The target is a carboxymuconolactone decarboxylase family protein from Desulfovibrionaceae.

Target sequence: MLIIDHLTRENATGLVKDFYSRIPETIEIPAPMLVMSGSEGLFEKLAGTMSYFGAHESFEPYIPAAIRYIIASLKGYQACIDFNEKLLMAMGVDTEELKTLATDPLKSNFAPNERALLDFAKLAVTRPEEIDAETLEAIKAEGWKESDLVDAVYHAASVGATEVLTKTFSI

Starting nanobody (VHH), numbered sequentially along the chain: QVQLVESGGGLVQSGDSLRLSCTASGRRIKYIFMGWYRQAPGKRRELVADISGAGTTNYADSVKGRFTISRDNTKDTVYLQMNSLKPEDTAVYYCNALVPGMGYDYWGKGTQVTVSS

Predicted complex (target, then binder):
Amino acid sequence: MLIIDHLTRENATGLVKDFYSRIPETIEIPAPMLVMSGSEGLFEKLAGTMSYFGAHESFEPYIPAAIRYIIASLKGYQACIDFNEKLLMAMGVDTEELKTLATDPLKSNFAPNERALLDFAKLAVTRPEEIDAETLEAIKAEGWKESDLVDAVYHAASVGATEVLTKTFSI
Amino acid sequence: QVQLVESGGGLVQSGDSLRLSCTASGRRIKYIFMGWYRQAPGKRRELVADISGAGTTNYADSVKGRFTISRDNTKDTVYLQMNSLKPEDTAVYYCNALVPGMGYDYWGKGTQVTVSS
Repeated sequence: MLIIDHLTRENATGLVKDFYSRIPETIEIPAPMLVMSGSEGLFEKLAGTMSYFGAHESFEPYIPAAIRYIIASLKGYQACIDFNEKLLMAMGVDTEELKTLATDPLKSNFAPNERALLDFAKLAVTRPEEIDAETLEAIKAEGWKESDLVDAVYHAASVGATEVLTKTFSI
Repeated sequence: QVQLVESGGGLVQSGDSLRLSCTASGRRIKYIFMGWYRQAPGKRRELVADISGAGTTNYADSVKGRFTISRDNTKDTVYLQMNSLKPEDTAVYYCNALVPGMGYDYWGKGTQVTVSS
């Protein structure tokens, strides 16, 4: 239960209402979005960031959700696991694929370059010190631009930020 | 990035049928929510029907039983079959593509449907 004032689907207006409307009605608004709705300025910038990932020129639509799902699974962040599981299932990813994705992205049914990107994002969050120039060149050889790698790592890291926000303002 | 082009609108009589098509380019629609919205003059744009990447459909109460949304992922096309059309269905119909949870969507330019009594 959140202990801070926030906007709901029912009382949101403007930008917050627009952003909430892009989450299927069958899926609850995630706690970090509710928390951030109490800061209109931050919410505006994060909505722009989510739009960037939604229109990402290199990522298939499921990639950002897959990144979040993998990282949430590593952290045991159940609310984030549940949210992204529902999004991925709504996109057509079945339950068995989700289990594989959570355990080992390299064994998933995604394309070979996508599996490499997802595993790279996982490595960046768990053991960033193991990433060197050789690692980066191997990922780029899969066809990823350096900006794609930055984007994937940033997005993966953001799961930790949303966990902190949620825990801080929840009982 | 994603461009949506609607077709199939026109002038028809009450009780007639029309089939709208919306073809996407720039991205495959396989994993994306696709939907139809409509806007009558002086009114807000309203949801008519949508279909998830998994194929789950949702309809506005005013069109249930008369309209059917479907998708052909091999052609990146979503359809709206509109049966038993009424004058109150007159509107510009817009195609929408939504990446769920990403805070972003795409809109077509719309196609006019006019139903005369």

All structures here, and all judgments of whether a substitution strengthens, weakens or preserves binding, come from computation rather than measurement.

## Mutant 1: G53N

With G53N in CDR2, predicted binding is weaker than for the starting design. The binder's Gly53 forms a main-chain hydrogen bond with target Ala90, whereas the mutant cannot be placed reliably on the target. This close approach may need glycine's small size or backbone freedom. The starting design remains the current lead.

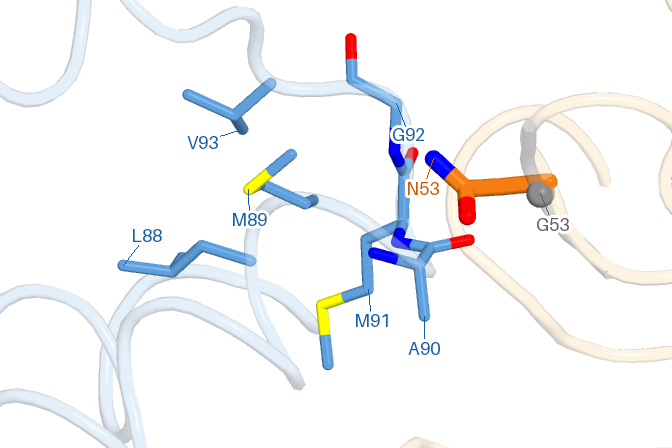
G53N, laid onto the earlier design's pose near target Met89, Ala90 and Met91, with the old side chain gray, the new one orange and target residues blue. Dashes in these pictures mark polar contacts in a single prediction; the description keeps to bonds found in a majority of the models.

## Mutant 2: Y31W

The CDR1 substitution Y31W is expected to hurt and is not kept. The binder's Tyr31 rests against target Tyr62 and Met91, a nonpolar surface suited to an aromatic ring. Tryptophan is also aromatic, but it leaves the binding mode uncertain, so no specific contact explains the result.

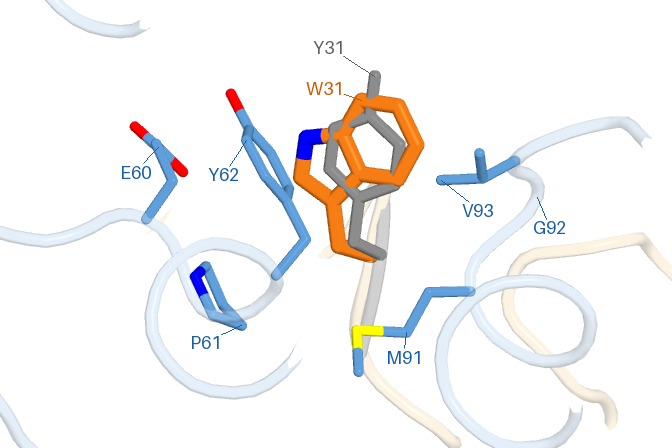
Y31W near target Pro61, Tyr62 and Met91.

## Mutant 3: P100S

The CDR3 mutant P100S is predicted to bind worse and is set aside. The binder's Pro100 contacts target Pro24 and Met91, and with serine no dependable complex emerges. A small polar residue probably gives up both nonpolar contact and the loop rigidity that proline provides.

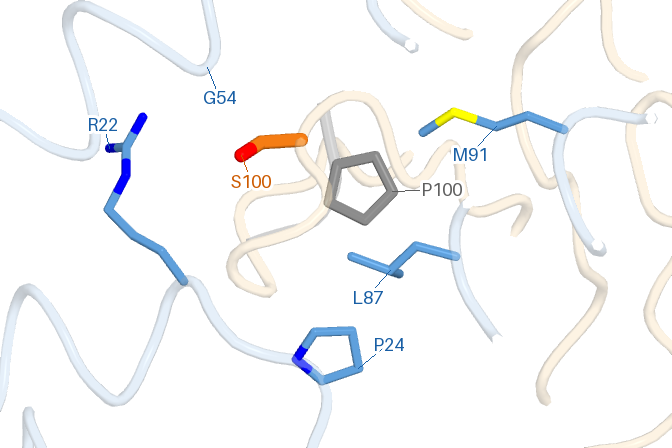
P100S near target Pro24, Leu87 and Met91.

## Mutant 4: I32H

I32H, in CDR1, is predicted to strengthen binding, and this mutant becomes the current lead. Both isoleucine and histidine lie against target Pro61, but the flat histidine ring may suit the proline ring better. Elsewhere, the binder's Tyr31 now also reaches Pro61 and its Tyr104 meets target Gly54, so part of the gain may come from a small resettling of the loops.

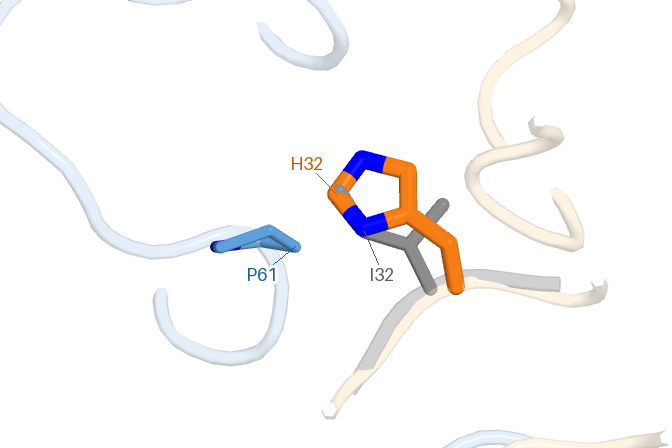
I32H beside target Pro61.

## Mutant 5: Y31W

Made on the lead carrying His32, Y31W leaves predicted binding about the same and is not adopted. Tryptophan covers target Pro61, Tyr62 and Met91 just as tyrosine does, and the binder's Asp105 gains contact with target Arg22. The same substitution was unfavorable in the starting design, so tolerance of the larger ring appears to depend on the neighboring residue.

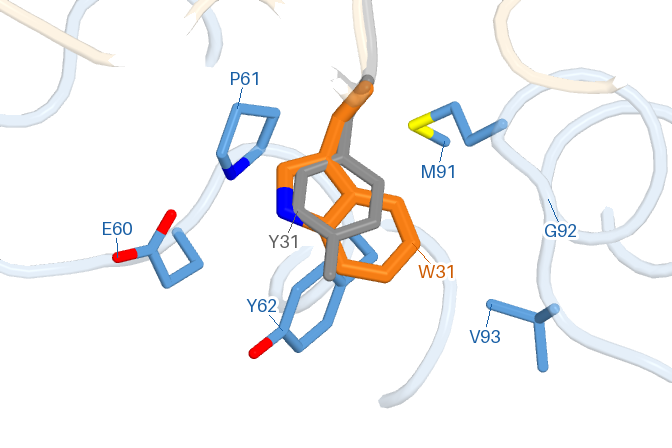
Y31W with target Pro61, Tyr62 and Met91.

## Mutant 6: Y104W

Y104W in CDR3 makes the nanobody less likely to bind, by the model, and the lead is unchanged. The binder's Tyr104 lies along a target helix at Ser51, Gly54 and Ala55. The mutant's position on the target is unresolved, perhaps because the wider indole fits poorly against this stretch of small residues.

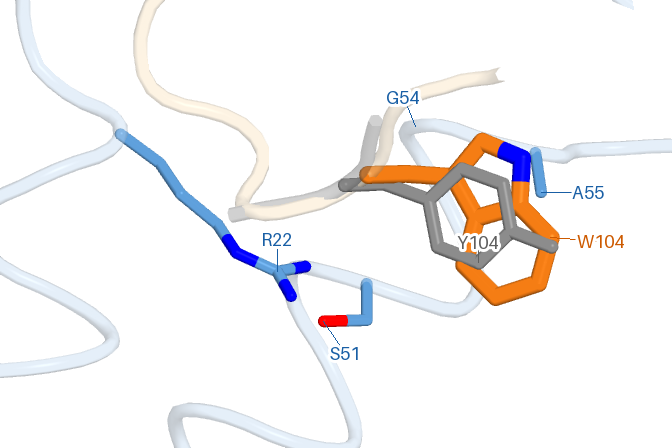
Y104W near target Ser51, Gly54 and Ala55.

## Mutant 7: Y31M

Predicted binding is much weaker with Y31M, which is dropped. The tyrosine ring in CDR1 spans target Pro61, Tyr62 and Met91, while the methionine mutant yields no trustworthy complex. Hydrophobicity alone seems insufficient here, as a flexible chain lacks the broad, rigid face of a ring.

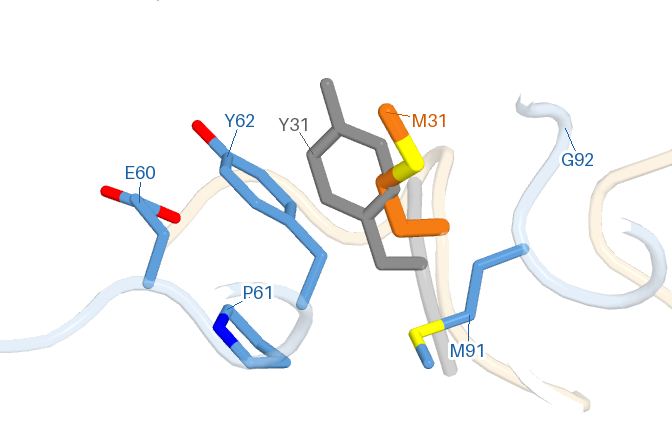
Y31M near target Pro61, Tyr62 and Met91.

## Mutant 8: A54Y

In CDR2, A54Y is predicted to weaken binding and is not carried forward. The binder's Ala54 hydrogen bonds through its backbone to the backbone of target Ala90. With tyrosine the model cannot settle on a placement, possibly because the bulky ring disturbs this close approach.

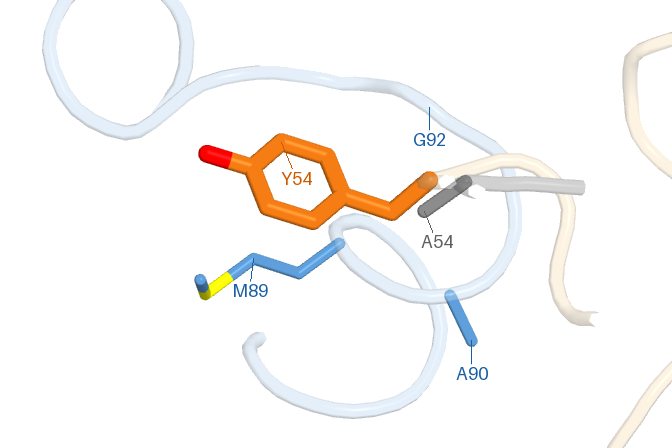
A54Y near target Met89, Ala90 and Gly92.

## Mutant 9: A54K

A54K is also expected to hurt, so the lead keeps alanine. Again, a complex with a backbone hydrogen bond to target Ala90 gives way to an uncertain one. Lysine and tyrosine differ in chemistry but both far exceed alanine in size, suggesting that a small residue suits this position.

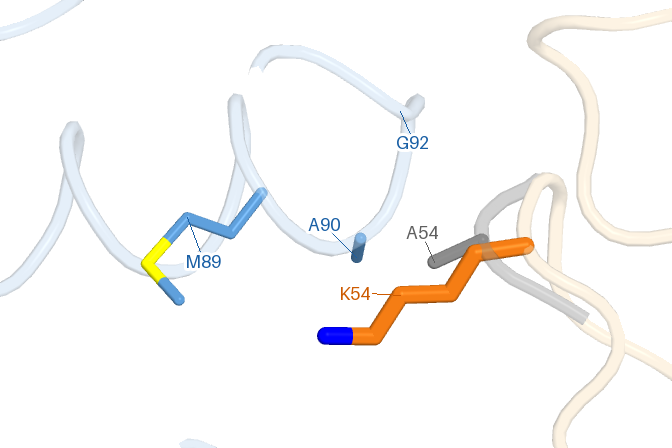
A54K near target Met89, Ala90 and Gly92.

## Mutant 10: M102V

The CDR3 mutant M102V is predicted to bind far worse and is discarded. The binder's Met102 reaches among target Met50, Phe53, Gly54 and Pro64, and its backbone hydrogen bonds to that of target Ser51. No reliable arrangement is found with valine, whose short, branched side chain probably cannot fill this nonpolar pocket.

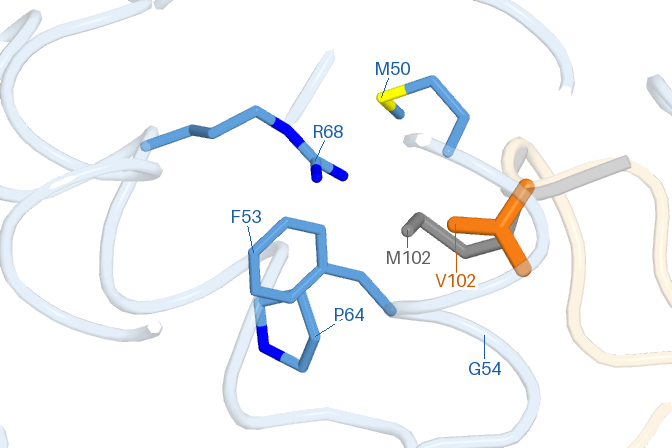
M102V near target Met50, Phe53, Gly54 and Pro64.

## Mutant 11: M102R

With M102R, predicted binding is again much weaker, and methionine stays. Arginine has the length that valine lacks, but it would bring a charge to the pocket formed by target Met50, Phe53, Gly54 and Pro64. The mutant has no well-defined binding mode, consistent with a site that needs nonpolar character as well as reach.

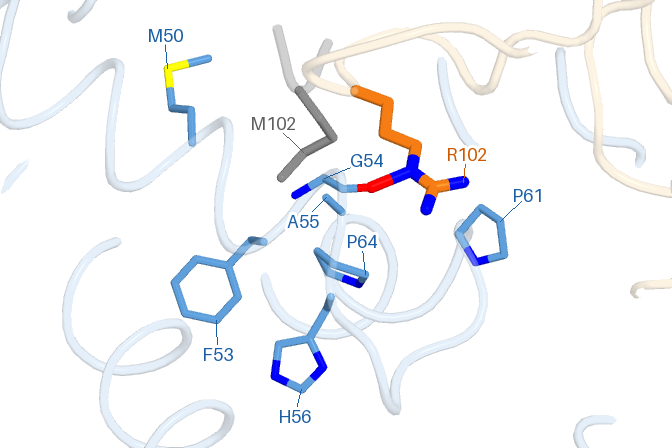
M102R near target Met50, Phe53, Gly54 and Pro64.

## Mutant 12: Y104L

Y104L makes little difference to predicted binding, and the lead retains tyrosine. Leucine keeps the contacts with target Gly54 and Ala55 but not Ser51. The binder's Ser52 and Ala54 settle against target Ala90, and its Leu98 meets target Pro24. Meanwhile, binder Val99 leaves target Pro61, and binder Gly101 loses its backbone hydrogen bond to target Arg22. These shifts may offset one another, and position 104 appears not to require a ring.

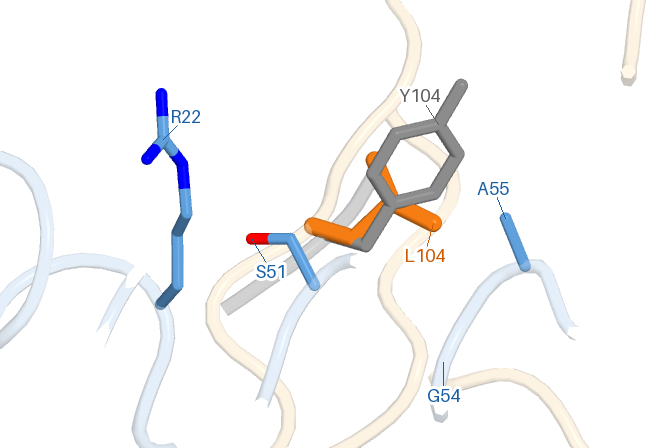
Y104L beside target Ser51, Gly54 and Ala55.

## Mutant 13: S52T

The CDR2 substitution S52T is expected to help, and it joins I32H in the current lead. Threonine, like serine, only grazes target Ala90, but the nearby binder Ala54 now rests against that residue. The extra methyl group may steady the loop, although the contacts of position 52 itself do not explain the gain.

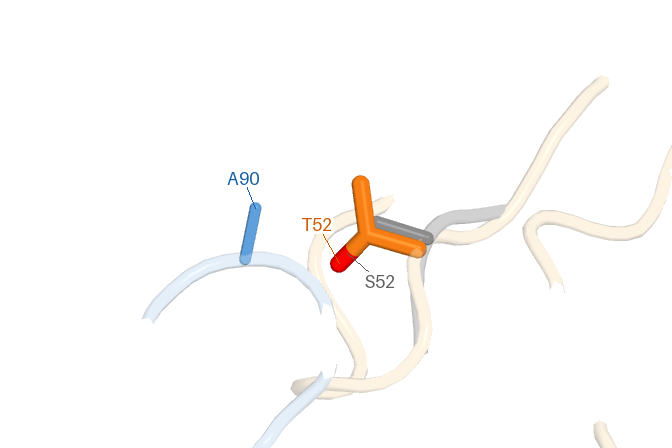
S52T beside target Ala90.

## Mutant 14: G103W

G103W in CDR3 is predicted to strengthen binding greatly and is carried into the lead. The binder's Gly103 offers only backbone hydrogen bonds, to target Arg22 and Ser51. Tryptophan instead nestles against target Phe19, Ile23, Pro24 and Ile27, a hydrophobic patch that glycine has no side chain to cover. Burying this surface probably accounts for the gain.

The surrounding interface also shifts. Binder Thr52 closes on target Ala90, and binder Leu98 moves from target Arg22 to Pro24. The improvement comes even though binder Phe33 leaves Pro24, binder Met102 loses its backbone hydrogen bond to Ser51, and framework Arg44 comes near the like-charged target Lys17.

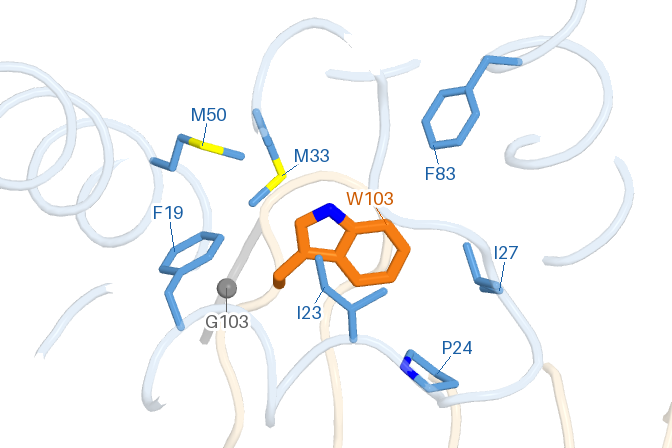
G103W with target Phe19, Ile23, Pro24 and Ile27.

## Mutant 15: M102I

The M102I mutant is predicted to bind worse than the current lead and is not kept. Methionine now contacts target His155 as well as Met50, Phe53, Gly54 and Pro64, whereas isoleucine misses both Met50 and His155. Binder Val99 also loses target Gly54, while binder Asp105 gains contact with target Arg22. As with valine, a shorter, branched side chain seems to lack the necessary reach.

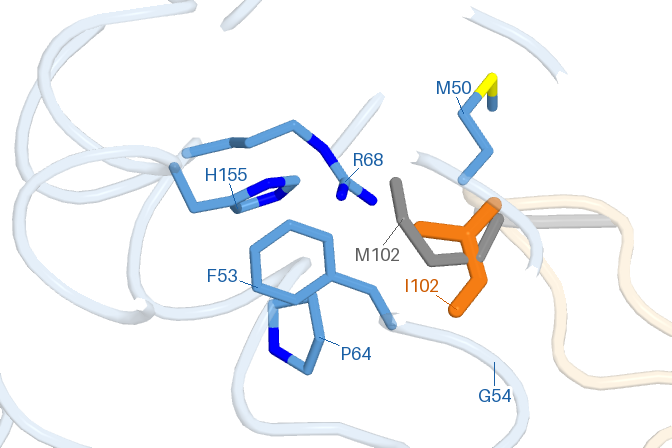
M102I with target Met50, Phe53, Gly54, Pro64 and His155.

## Mutant 16: Y31Q

Y31Q is predicted to weaken binding, so tyrosine remains. Glutamine touches the same target residues, Pro61, Tyr62 and Met91, and the binder's Trp103 and Asp105 even gain contacts with target Phe83 and Arg22, respectively. The contacts alone therefore do not explain the decline. A polar amide probably covers this nonpolar surface less well than an aromatic ring.

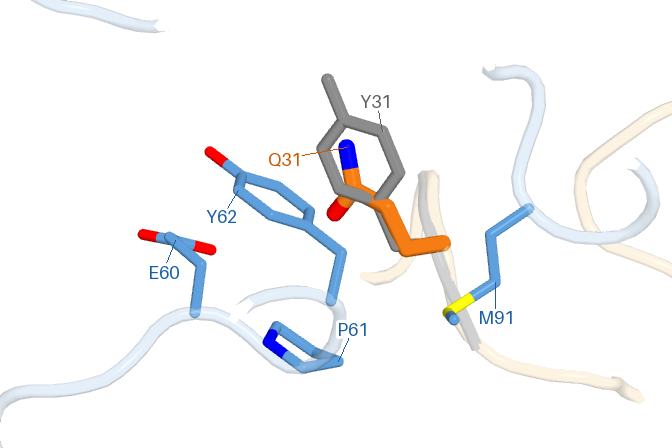
Y31Q with target Pro61, Tyr62 and Met91.

## Final design

The best design overall carries I32H, S52T and G103W. It is predicted to bind far better than the starting nanobody, and its interface is modelled with confidence.

Final sequence: QVQLVESGGGLVQSGDSLRLSCTASGRRIKYHFMGWYRQAPGKRRELVADITGAGTTNYADSVKGRFTISRDNTKDTVYLQMNSLKPEDTAVYYCNALVPGMWYDYWGKGTQVTVSS

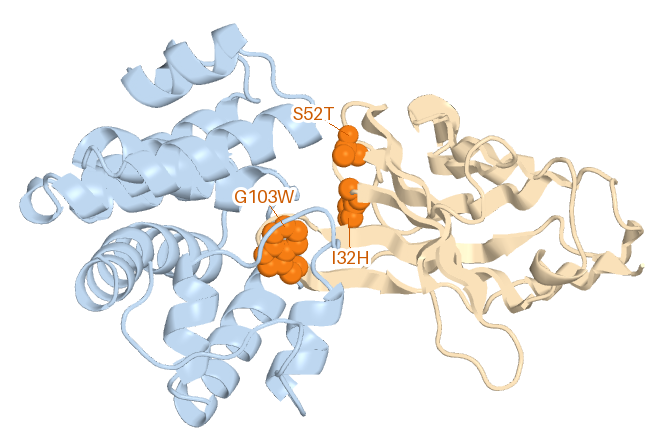
The whole final complex, with the target pale blue, the binder pale orange and the side chains changed by I32H, S52T and G103W shown as orange spheres.

## What the target favors

The predictions favor a binder that covers the target's nonpolar surfaces with well-fitted side chains, especially from CDR3. Tryptophan at binder position 103, against target Phe19, Ile23, Pro24 and Ile27, gives the largest predicted gain. Position 102 favors the long, unbranched, uncharged methionine for the pocket around target Met50 and Phe53. Proline is preferred to serine at 100, next to target Met91, and 104 accepts tyrosine or leucine along the target helix.

In CDR1, the model favors an aromatic residue at 31, most consistently tyrosine, over target Pro61, Tyr62 and Met91, with histidine at 32 against Pro61. In CDR2, it favors threonine at 52 and the small Gly53 and Ala54, whose backbones hydrogen bond to target Ala90.

The substitutions to avoid, by these predictions, are larger residues at binder positions 53 and 54, non-aromatic residues at 31, serine at 100, tryptophan at 104 and, most of all, short, branched or charged residues at 102.